Mutating a nanobody against a Mycobacteriales N-acetyltransferase domain

The nanobody covered a patch of strands, short helices and loops on its target, an N-acetyltransferase domain-containing protein from Mycobacteriales. This surface mixed nonpolar side chains with exposed backbone and polar groups. No affinities were measured for these designs; all structures and binding outcomes are computed predictions.

Target sequence: MITILDGTDFRHRDFRELLRLAGDFDDDALDRVIATELPGMSVLGHRTDGTLTGAAAFEPDSGSLEYIAVASAAQGRGTGTALVRAVREQLPGRDVSARTDDDAVDFYRRLGFTVTAAPEDPRWPGRRRYHCVLPGTARL

Starting nanobody: QVQLVESGGALVQPGGSLRLSCAASGFTGSIYQGRWYRQAPGKEREWVAGMWYGGGSTSYEDSVKGRFTISRDDARNTVYLQMNSLKPEDTAVYYCNVFVRRVYWGQGTQVTVSS

Predicted starting complex, target first:
Amino acid sequence: MITILDGTDFRHRDFRELLRLAGDFDDDALDRVIATELPGMSVLGHRTDGTLTGAAAFEPDSGSLEYIAVASAAQGRGTGTALVRAVREQLPGRDVSARTDDDAVDFYRRLGFTVTAAPEDPRWPGRRRYHCVLPGTARL
Amino acid sequence: QVQLVESGGALVQPGGSLRLSCAASGFTGSIYQGRWYRQAPGKEREWVAGMWYGGGSTSYEDSVKGRFTISRDDARNTVYLQMNSLKPEDTAVYYCNVFVRRVYWGQGTQVTVSS
């Protein structure tokens, strides 16, 4: 079930661990993202039987999907697809964009994103990066 | 249908103050998040201030910290931006958005700071 997350949810361990997974953050980076980046974003969660199983953070101005993670026990069950679909619904007629690496790029390809090479990201040096765009006219 | 009505934009001298309002109507349920953005001529729109309704935390872009304050009135479903010590570089169209069931944007209100 897709839910809207807010400041009270960001204090909980389950959300903090999902956000840590989404960006491979240490504790200082995690705290900085919550304090300085999330306020400019909107955050959706996926819950199964009350347990937070995934989360996605996107910028409503740009259509950028900045962070997405699915709990290990919930992977392979369509949670990531449900989160992307819910973000798309927040951005009617708009492109949804994401940046990713070799580990996740096939997820975006399967959803119909157009994938192109992107410059290296200083936060993750040495990793191949991709820019993924789902056009506002595409159907999921 | 959800409506956002922004107001309070005006011409003001440097050092002056303004209070912007963003009144939300036409929905059921709760507001989860309120935000202010601005767009100066020839520039991209930038985030200025944000507030999470749950937990009550606020955040500000560095150039406005200590001068601007975001707040709310839940009875009126209104988000405010109190802007003090205004500078010419604060000149912009100011936009609000709110997250209810989805994100909604206002049409913008012009703030001009000049002598």
């Amino acid at each position: 079930m897709i839910t809207i997350l807010d400041g009270t949810d960001f204090r909980h361990r389950d959300f903090r661990e999902l956000l840590r997974l989404a960006g491979d953050f240490d504790d200082d980076a995690l705290d900085r993202v919550i304090a300085t980046e999330l306020p400019g974003m909107s955050v959706l969660g996926h819950r199964t039987d009350g347990t937070l199983t995934g989360a996605a953070a996107f910028e409503p101005d740009s259509g950028s999907l900045e962070y997405i993670a699915v709990a290990s026990a919930a992977q392979g069950r369509g949670t990531g697809t449900a989160l992307v679909r819910a973000v798309r619904e927040q951005l009617p007629g708009r492109d949804v964009s994401a940046r990713t690496d070799d580990d996740a790029v096939d997820f975006y390809r399967r959803l119909g994103f157009t994938v192109t090479a992107a410059p290296e990201d200083p936060r993750w040096p040495g990793r191949r990066r991709y820019h993924c765009v789902l056009p506002g006219t595409a159907r999921l | 249908q959800v409506q956002l009505v922004e107001s309070g934009g005006a011409l003001v001298q440097p050092g002056g103050s303004l209070r912007l309002s963003c009144a939300a109507s036409g929905f059921t349920g709760s507001i989860y998040q309120g935000r202010w953005y601005r767009q100066a001529p020839g520039k991209e729109r930038e985030w200025v201030a944000g507030m999470w309704y749950g937990g009550g935390s606020t955040s500000y872009e560095d150039s406005v910290k200590g001068r601007f304050t975001i707040s709310r009135d839940d009875a009126r479903n209104t988000v405010y931006l109190q802007m003090n010590s205004l500078k010419p570089e604060d000149t912009a169209v100011y936009y609000c958005n709110v997250f209810v069931r989805r994100v909604y944007w206002g049409q913008g209100t012009q703030v001009t700071v000049s002598s």

Residues are numbered sequentially along each chain, not by an antibody scheme. The binder's CDR1 lay against target I4 and P39 to S42, CDR2 against D6, G7, F10 and A35 to P39, and CDR3 against I4, S42, L44, P60 and Q90. Its framework met target P39, G40 and D61. Each mutant was made from, and compared with, the best design so far, called the template. All mutations were in the binder, and the residues they are said to contact belong to the target.

1. The first mutant combined Q33W and R35G in CDR1 with S59Y in CDR2. Q33 had hydrogen-bonded to S42 and the backbone of P39 and M41. R35 had bonded to S42 and the M41 backbone and rested on G40, while S59 had bonded to the A35 backbone and rested on P39. The mutant was predicted to bind much more weakly, and could not be placed reliably on the target. Lost hydrogen bonds were a plausible cause, though no single mutation could be blamed.

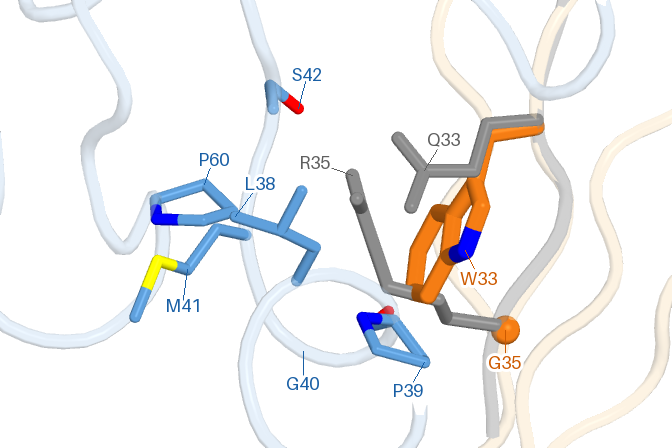
Q33W and R35G, overlaid on the template's pose near target P39 to S42, with old side chains gray, new ones orange and target residues blue. Only one of the repeated predictions is pictured each time, with dashes for its possible hydrogen bonds; some don't hold up in repeat predictions, and the text doesn't count them.

2. R102G removed a CDR3 side chain that had only grazed Q90 and P92. It was predicted to be deleterious, and the binding geometry became uncertain. Such faint contacts explained little, although glycine may have loosened the loop.

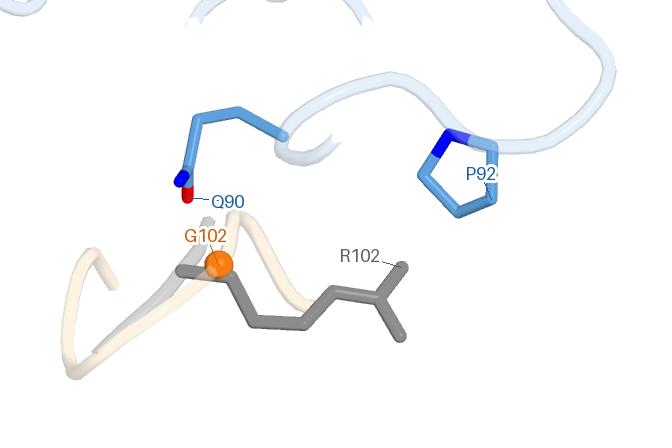
R102G beside target Q90 and P92.

3. S57T added a methyl group to a CDR2 residue with no lasting target contact. The mutant was predicted to bind more tightly and became the template. T57 had no lasting contact either, so any benefit was presumably indirect, perhaps from the branched side chain steadying the local backbone.

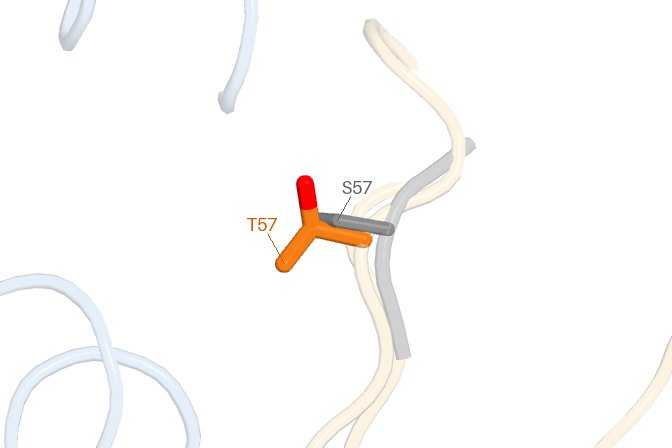
S57T, with no target residue close enough to be drawn.

4. R35I, G55S and F99P altered all three CDRs. In this template R35 had bonded to S42 and the M41 backbone and touched P60. G55 had brushed T8 and R11, and F99 had packed against I4, S42, L44 and Q90. The combination was predicted to be strongly deleterious, and no dependable complex emerged. Isoleucine could not supply arginine's hydrogen bonds, and proline may have distorted CDR3, but the effects were not separated.

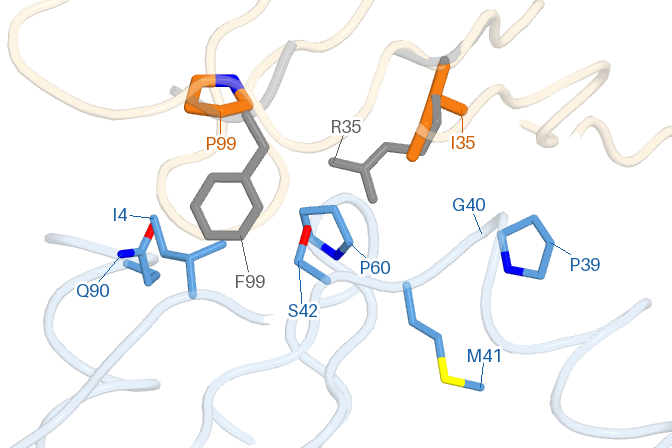
F99P and R35I, overlaid on the template's pose near target I4, M41, S42, P60 and Q90.

5. F99Y added a hydroxyl to the ring that sat among I4, S42, L44 and Q90. Binding was predicted to be much weaker, with no clear placement on the target. The site may have lacked room or a hydrogen-bond partner for a group at the ring's tip.

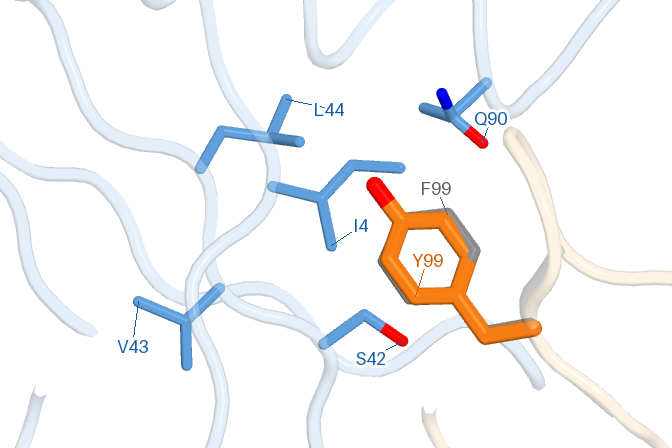
F99Y, overlaid on the template's pose near target I4, S42, L44 and Q90.

6. V103F enlarged a CDR3 residue that had packed on P60 and hydrogen-bonded through its backbone to Q90. This mutation was predicted to be highly deleterious, and left the nanobody's position unresolved. A rigid ring probably crowded a space that had suited valine.

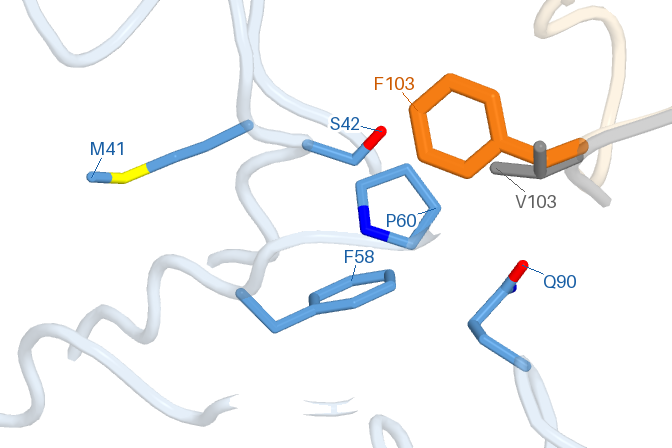
V103F, overlaid on the template's pose near target S42, F58, P60 and Q90.

7. V103M put a flexible, unbranched side chain at the same site beside P60 and Q90. The mutant was predicted to bind more weakly. Yet M103 kept both contacts and reached S42 and F58, while binder R102 gained a hydrogen bond to the E89 backbone. The contacts did not explain the loss; possibly valine's compact, branched shape supported the backbone better.

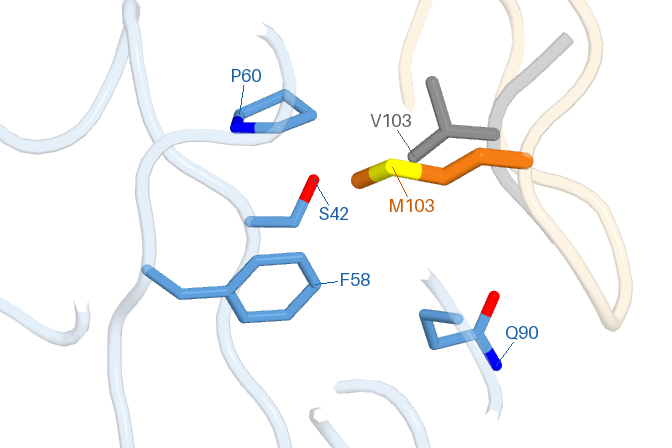
V103M among target S42, F58, P60 and Q90.

8. R102A cut the arginine that had skimmed Q90 and P92 down to a methyl group. The prediction was for much weaker binding, without a trustworthy pose. Since alanine also fared poorly, glycine's flexibility was unlikely to be the whole explanation for mutant 2. Arginine apparently contributed more than its contacts suggested.

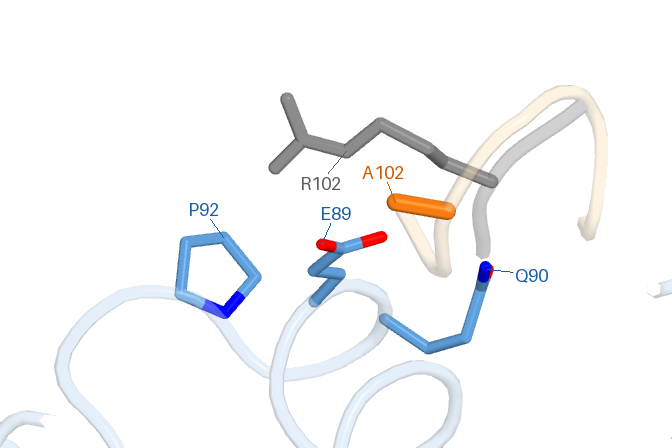
R102A beside target E89, Q90 and P92.

9. Q33H, W52Y and N97Y were introduced together. Q33 had bonded to S42 and the P39 and M41 backbone, W52 in CDR2 had covered D6, G7, F10, L38 and P39, and N97 in CDR3 had scarcely reached P60. The set was predicted to be very deleterious and gave no convincing complex. Altered hydrogen bonding at 33, a smaller ring at 52 or added bulk at 97 could each have contributed.

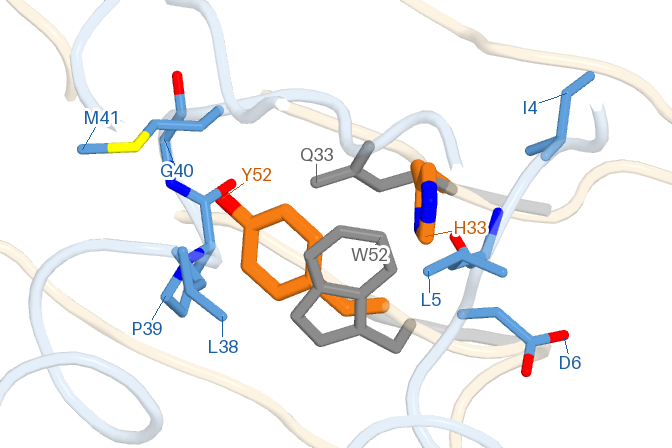
W52Y and Q33H, overlaid on the template's pose near target I4 to D6 and L38 to M41.

10. F99L exchanged the ring against I4, S42, L44 and Q90 for a smaller aliphatic group. This mutant was predicted to bind far more weakly, and its orientation was uncertain. Hydrophobicity alone evidently did not satisfy the site, and leucine's forked shape may have fitted poorly.

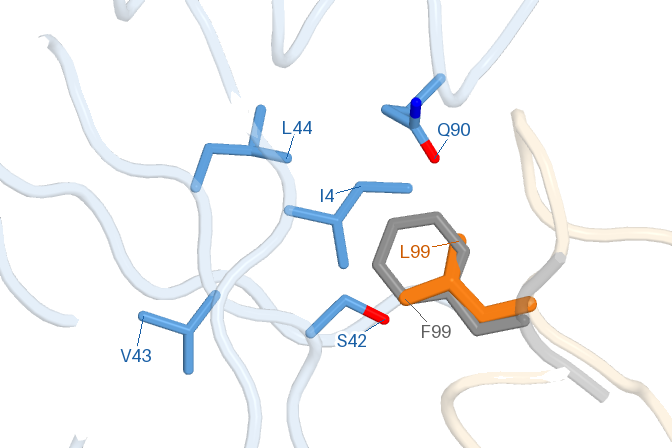
F99L near target I4, S42, L44 and Q90.

11. R102Y replaced the arginine lying loosely by Q90 and P92 with an aromatic residue. The mutation was predicted to be beneficial and joined S57T in the template. Y102 packed against Q90, suggesting that a flat ring covered this helical residue better than a mobile arginine did.

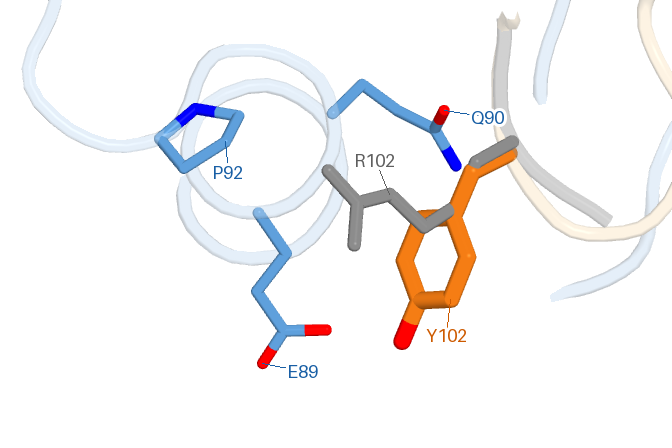
R102Y beside target E89, Q90 and P92.

12. G54P changed a CDR2 glycine whose backbone had hydrogen-bonded to that of G7. Much weaker binding was predicted, and the mutant could not be positioned with confidence. Proline lacks an amide hydrogen and restricts backbone angles, either of which could have disrupted this close approach.

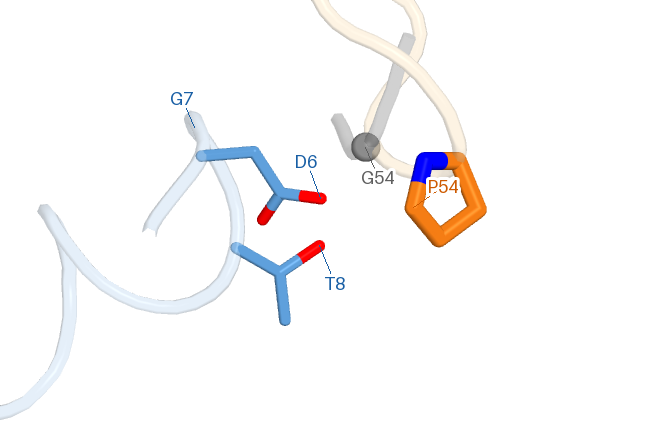
G54P next to target D6, G7 and T8.

13. V103K introduced a positive charge where valine had touched P60 and made its backbone bond to Q90. It was predicted to be severely deleterious, with no well-defined binding mode. Although target D61 lay nearby, a long, charged side chain was probably a poor match for this small nonpolar contact.

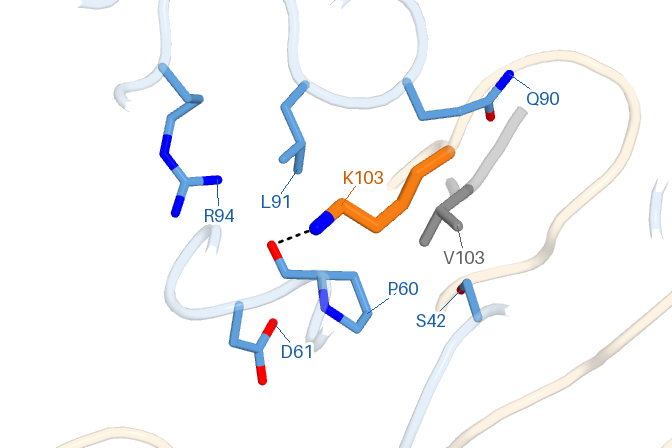
V103K near target S42, P60, D61, Q90 and R94.

14. Y32T and Q33M in CDR1 were combined with V103L. Y32 had rested on I4, Q33 had bonded to P39, M41 and S42, and V103 had met P60 and Q90. The mutant was predicted to bind much more weakly and lacked a credible pose. It gave up an aromatic ring, a polar amide and valine's compact shape at once, so the cause could not be assigned.

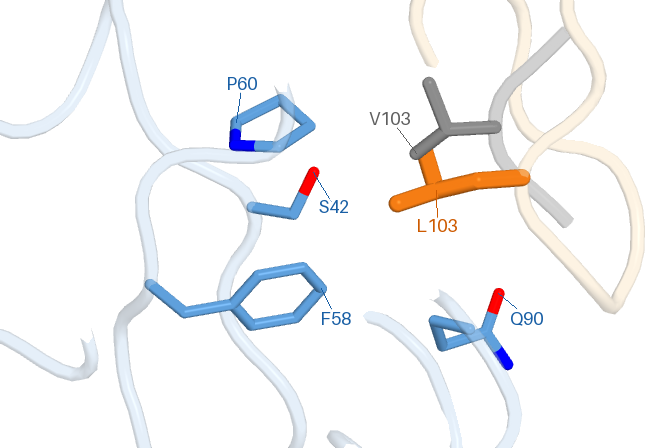
V103L among target S42, F58, P60 and Q90.

15. Y102L replaced the ring that had packed on Q90 with a branched aliphatic side chain. The change was predicted to be strongly deleterious, leaving the docking in doubt. Tyrosine and arginine, both long and ending in flat groups with polar atoms, seemed to offer something that glycine, alanine and leucine did not.

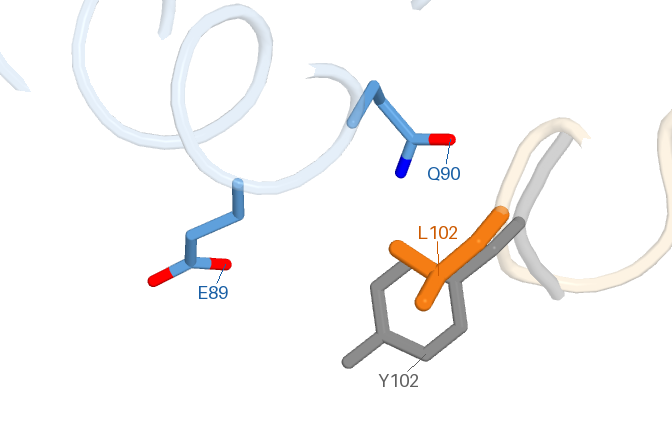
Y102L beside target E89 and Q90.

16. F99W enlarged the ring lying against I4, S42, L44 and Q90. Predicted binding was far weaker. W99 kept those contacts, added V43 and hydrogen-bonded to Q90, but binder Q33 lost its bond to S42 and binder W52 its packing on G7. The larger ring may have nudged the nanobody out of register.

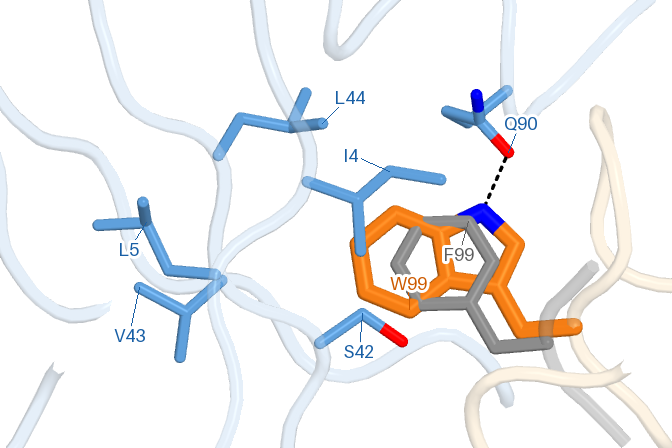
F99W among target I4, L5, S42 to L44 and Q90.

17. F99Q, V100I and R101D changed consecutive CDR3 residues. F99 had packed on I4, S42, L44 and Q90, V100 had grazed I4, and R101 had bonded through its backbone to Q90. The mutant was predicted to bind more tightly and became the template. Q99 stayed against I4 and hydrogen-bonded to S42 and Q90, while I100 and D101 kept their predecessors' contacts. Binder Y102 gained packing on E89, and binder Q33 lost its bond to S42. A slender amide may have suited the site's polar groups, but none of the three mutations was tested alone.

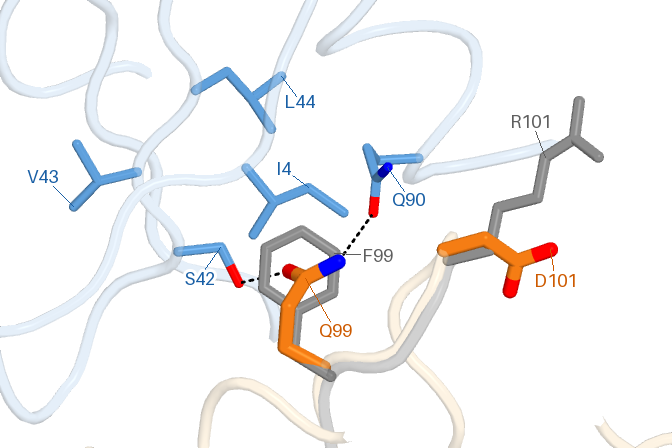
F99Q and R101D near target I4, S42 to L44 and Q90.

The best design overall was mutant 17, carrying S57T, F99Q, V100I, R101D and R102Y. It was predicted to bind much more tightly than the starting nanobody, with a confidently modelled interface.

Final nanobody: QVQLVESGGALVQPGGSLRLSCAASGFTGSIYQGRWYRQAPGKEREWVAGMWYGGGTTSYEDSVKGRFTISRDDARNTVYLQMNSLKPEDTAVYYCNVQIDYVYWGQGTQVTVSS

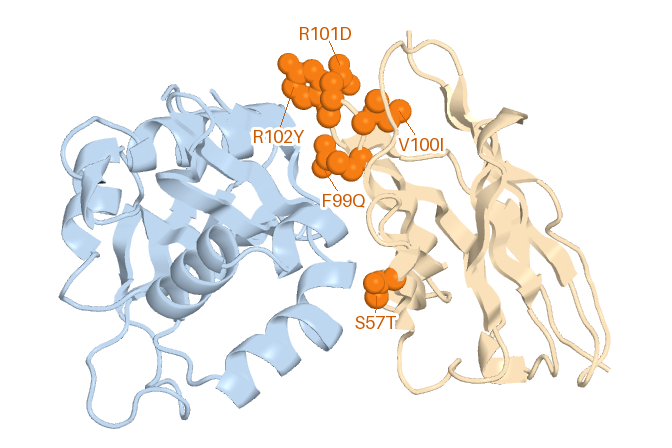
The final complex, with the target pale blue, the binder pale orange and side chains that differ from the start shown as orange spheres.

Against this target, the predictions favored keeping polar Q33 and R35 facing target P39 to S42, the broad W52 ring over target F10, L38 and P39, and glycine at 54 beside target G7. Of these, only G54 was mutated alone. Binder Y32 on target I4, S59 at A35 and P39, and the framework contacts were retained throughout, including W47 on target P39 and G40 and the salt bridge from R45 to target D61.

In CDR3, the predictions favored backbone hydrogen bonds from positions 101 and 103 to target Q90, tyrosine at 102 over target E89 and Q90, and compact valine at 103 against target P60. Position 99 accepted phenylalanine or, alongside I100 and D101, a glutamine bonding to target S42 and Q90. Away from the contact surface, threonine was preferred to serine at 57. The predictions argued against proline at 54; tyrosine, tryptophan or leucine at 99; small or aliphatic residues at 102; and larger or charged residues at 103, even where extra bulk added contacts.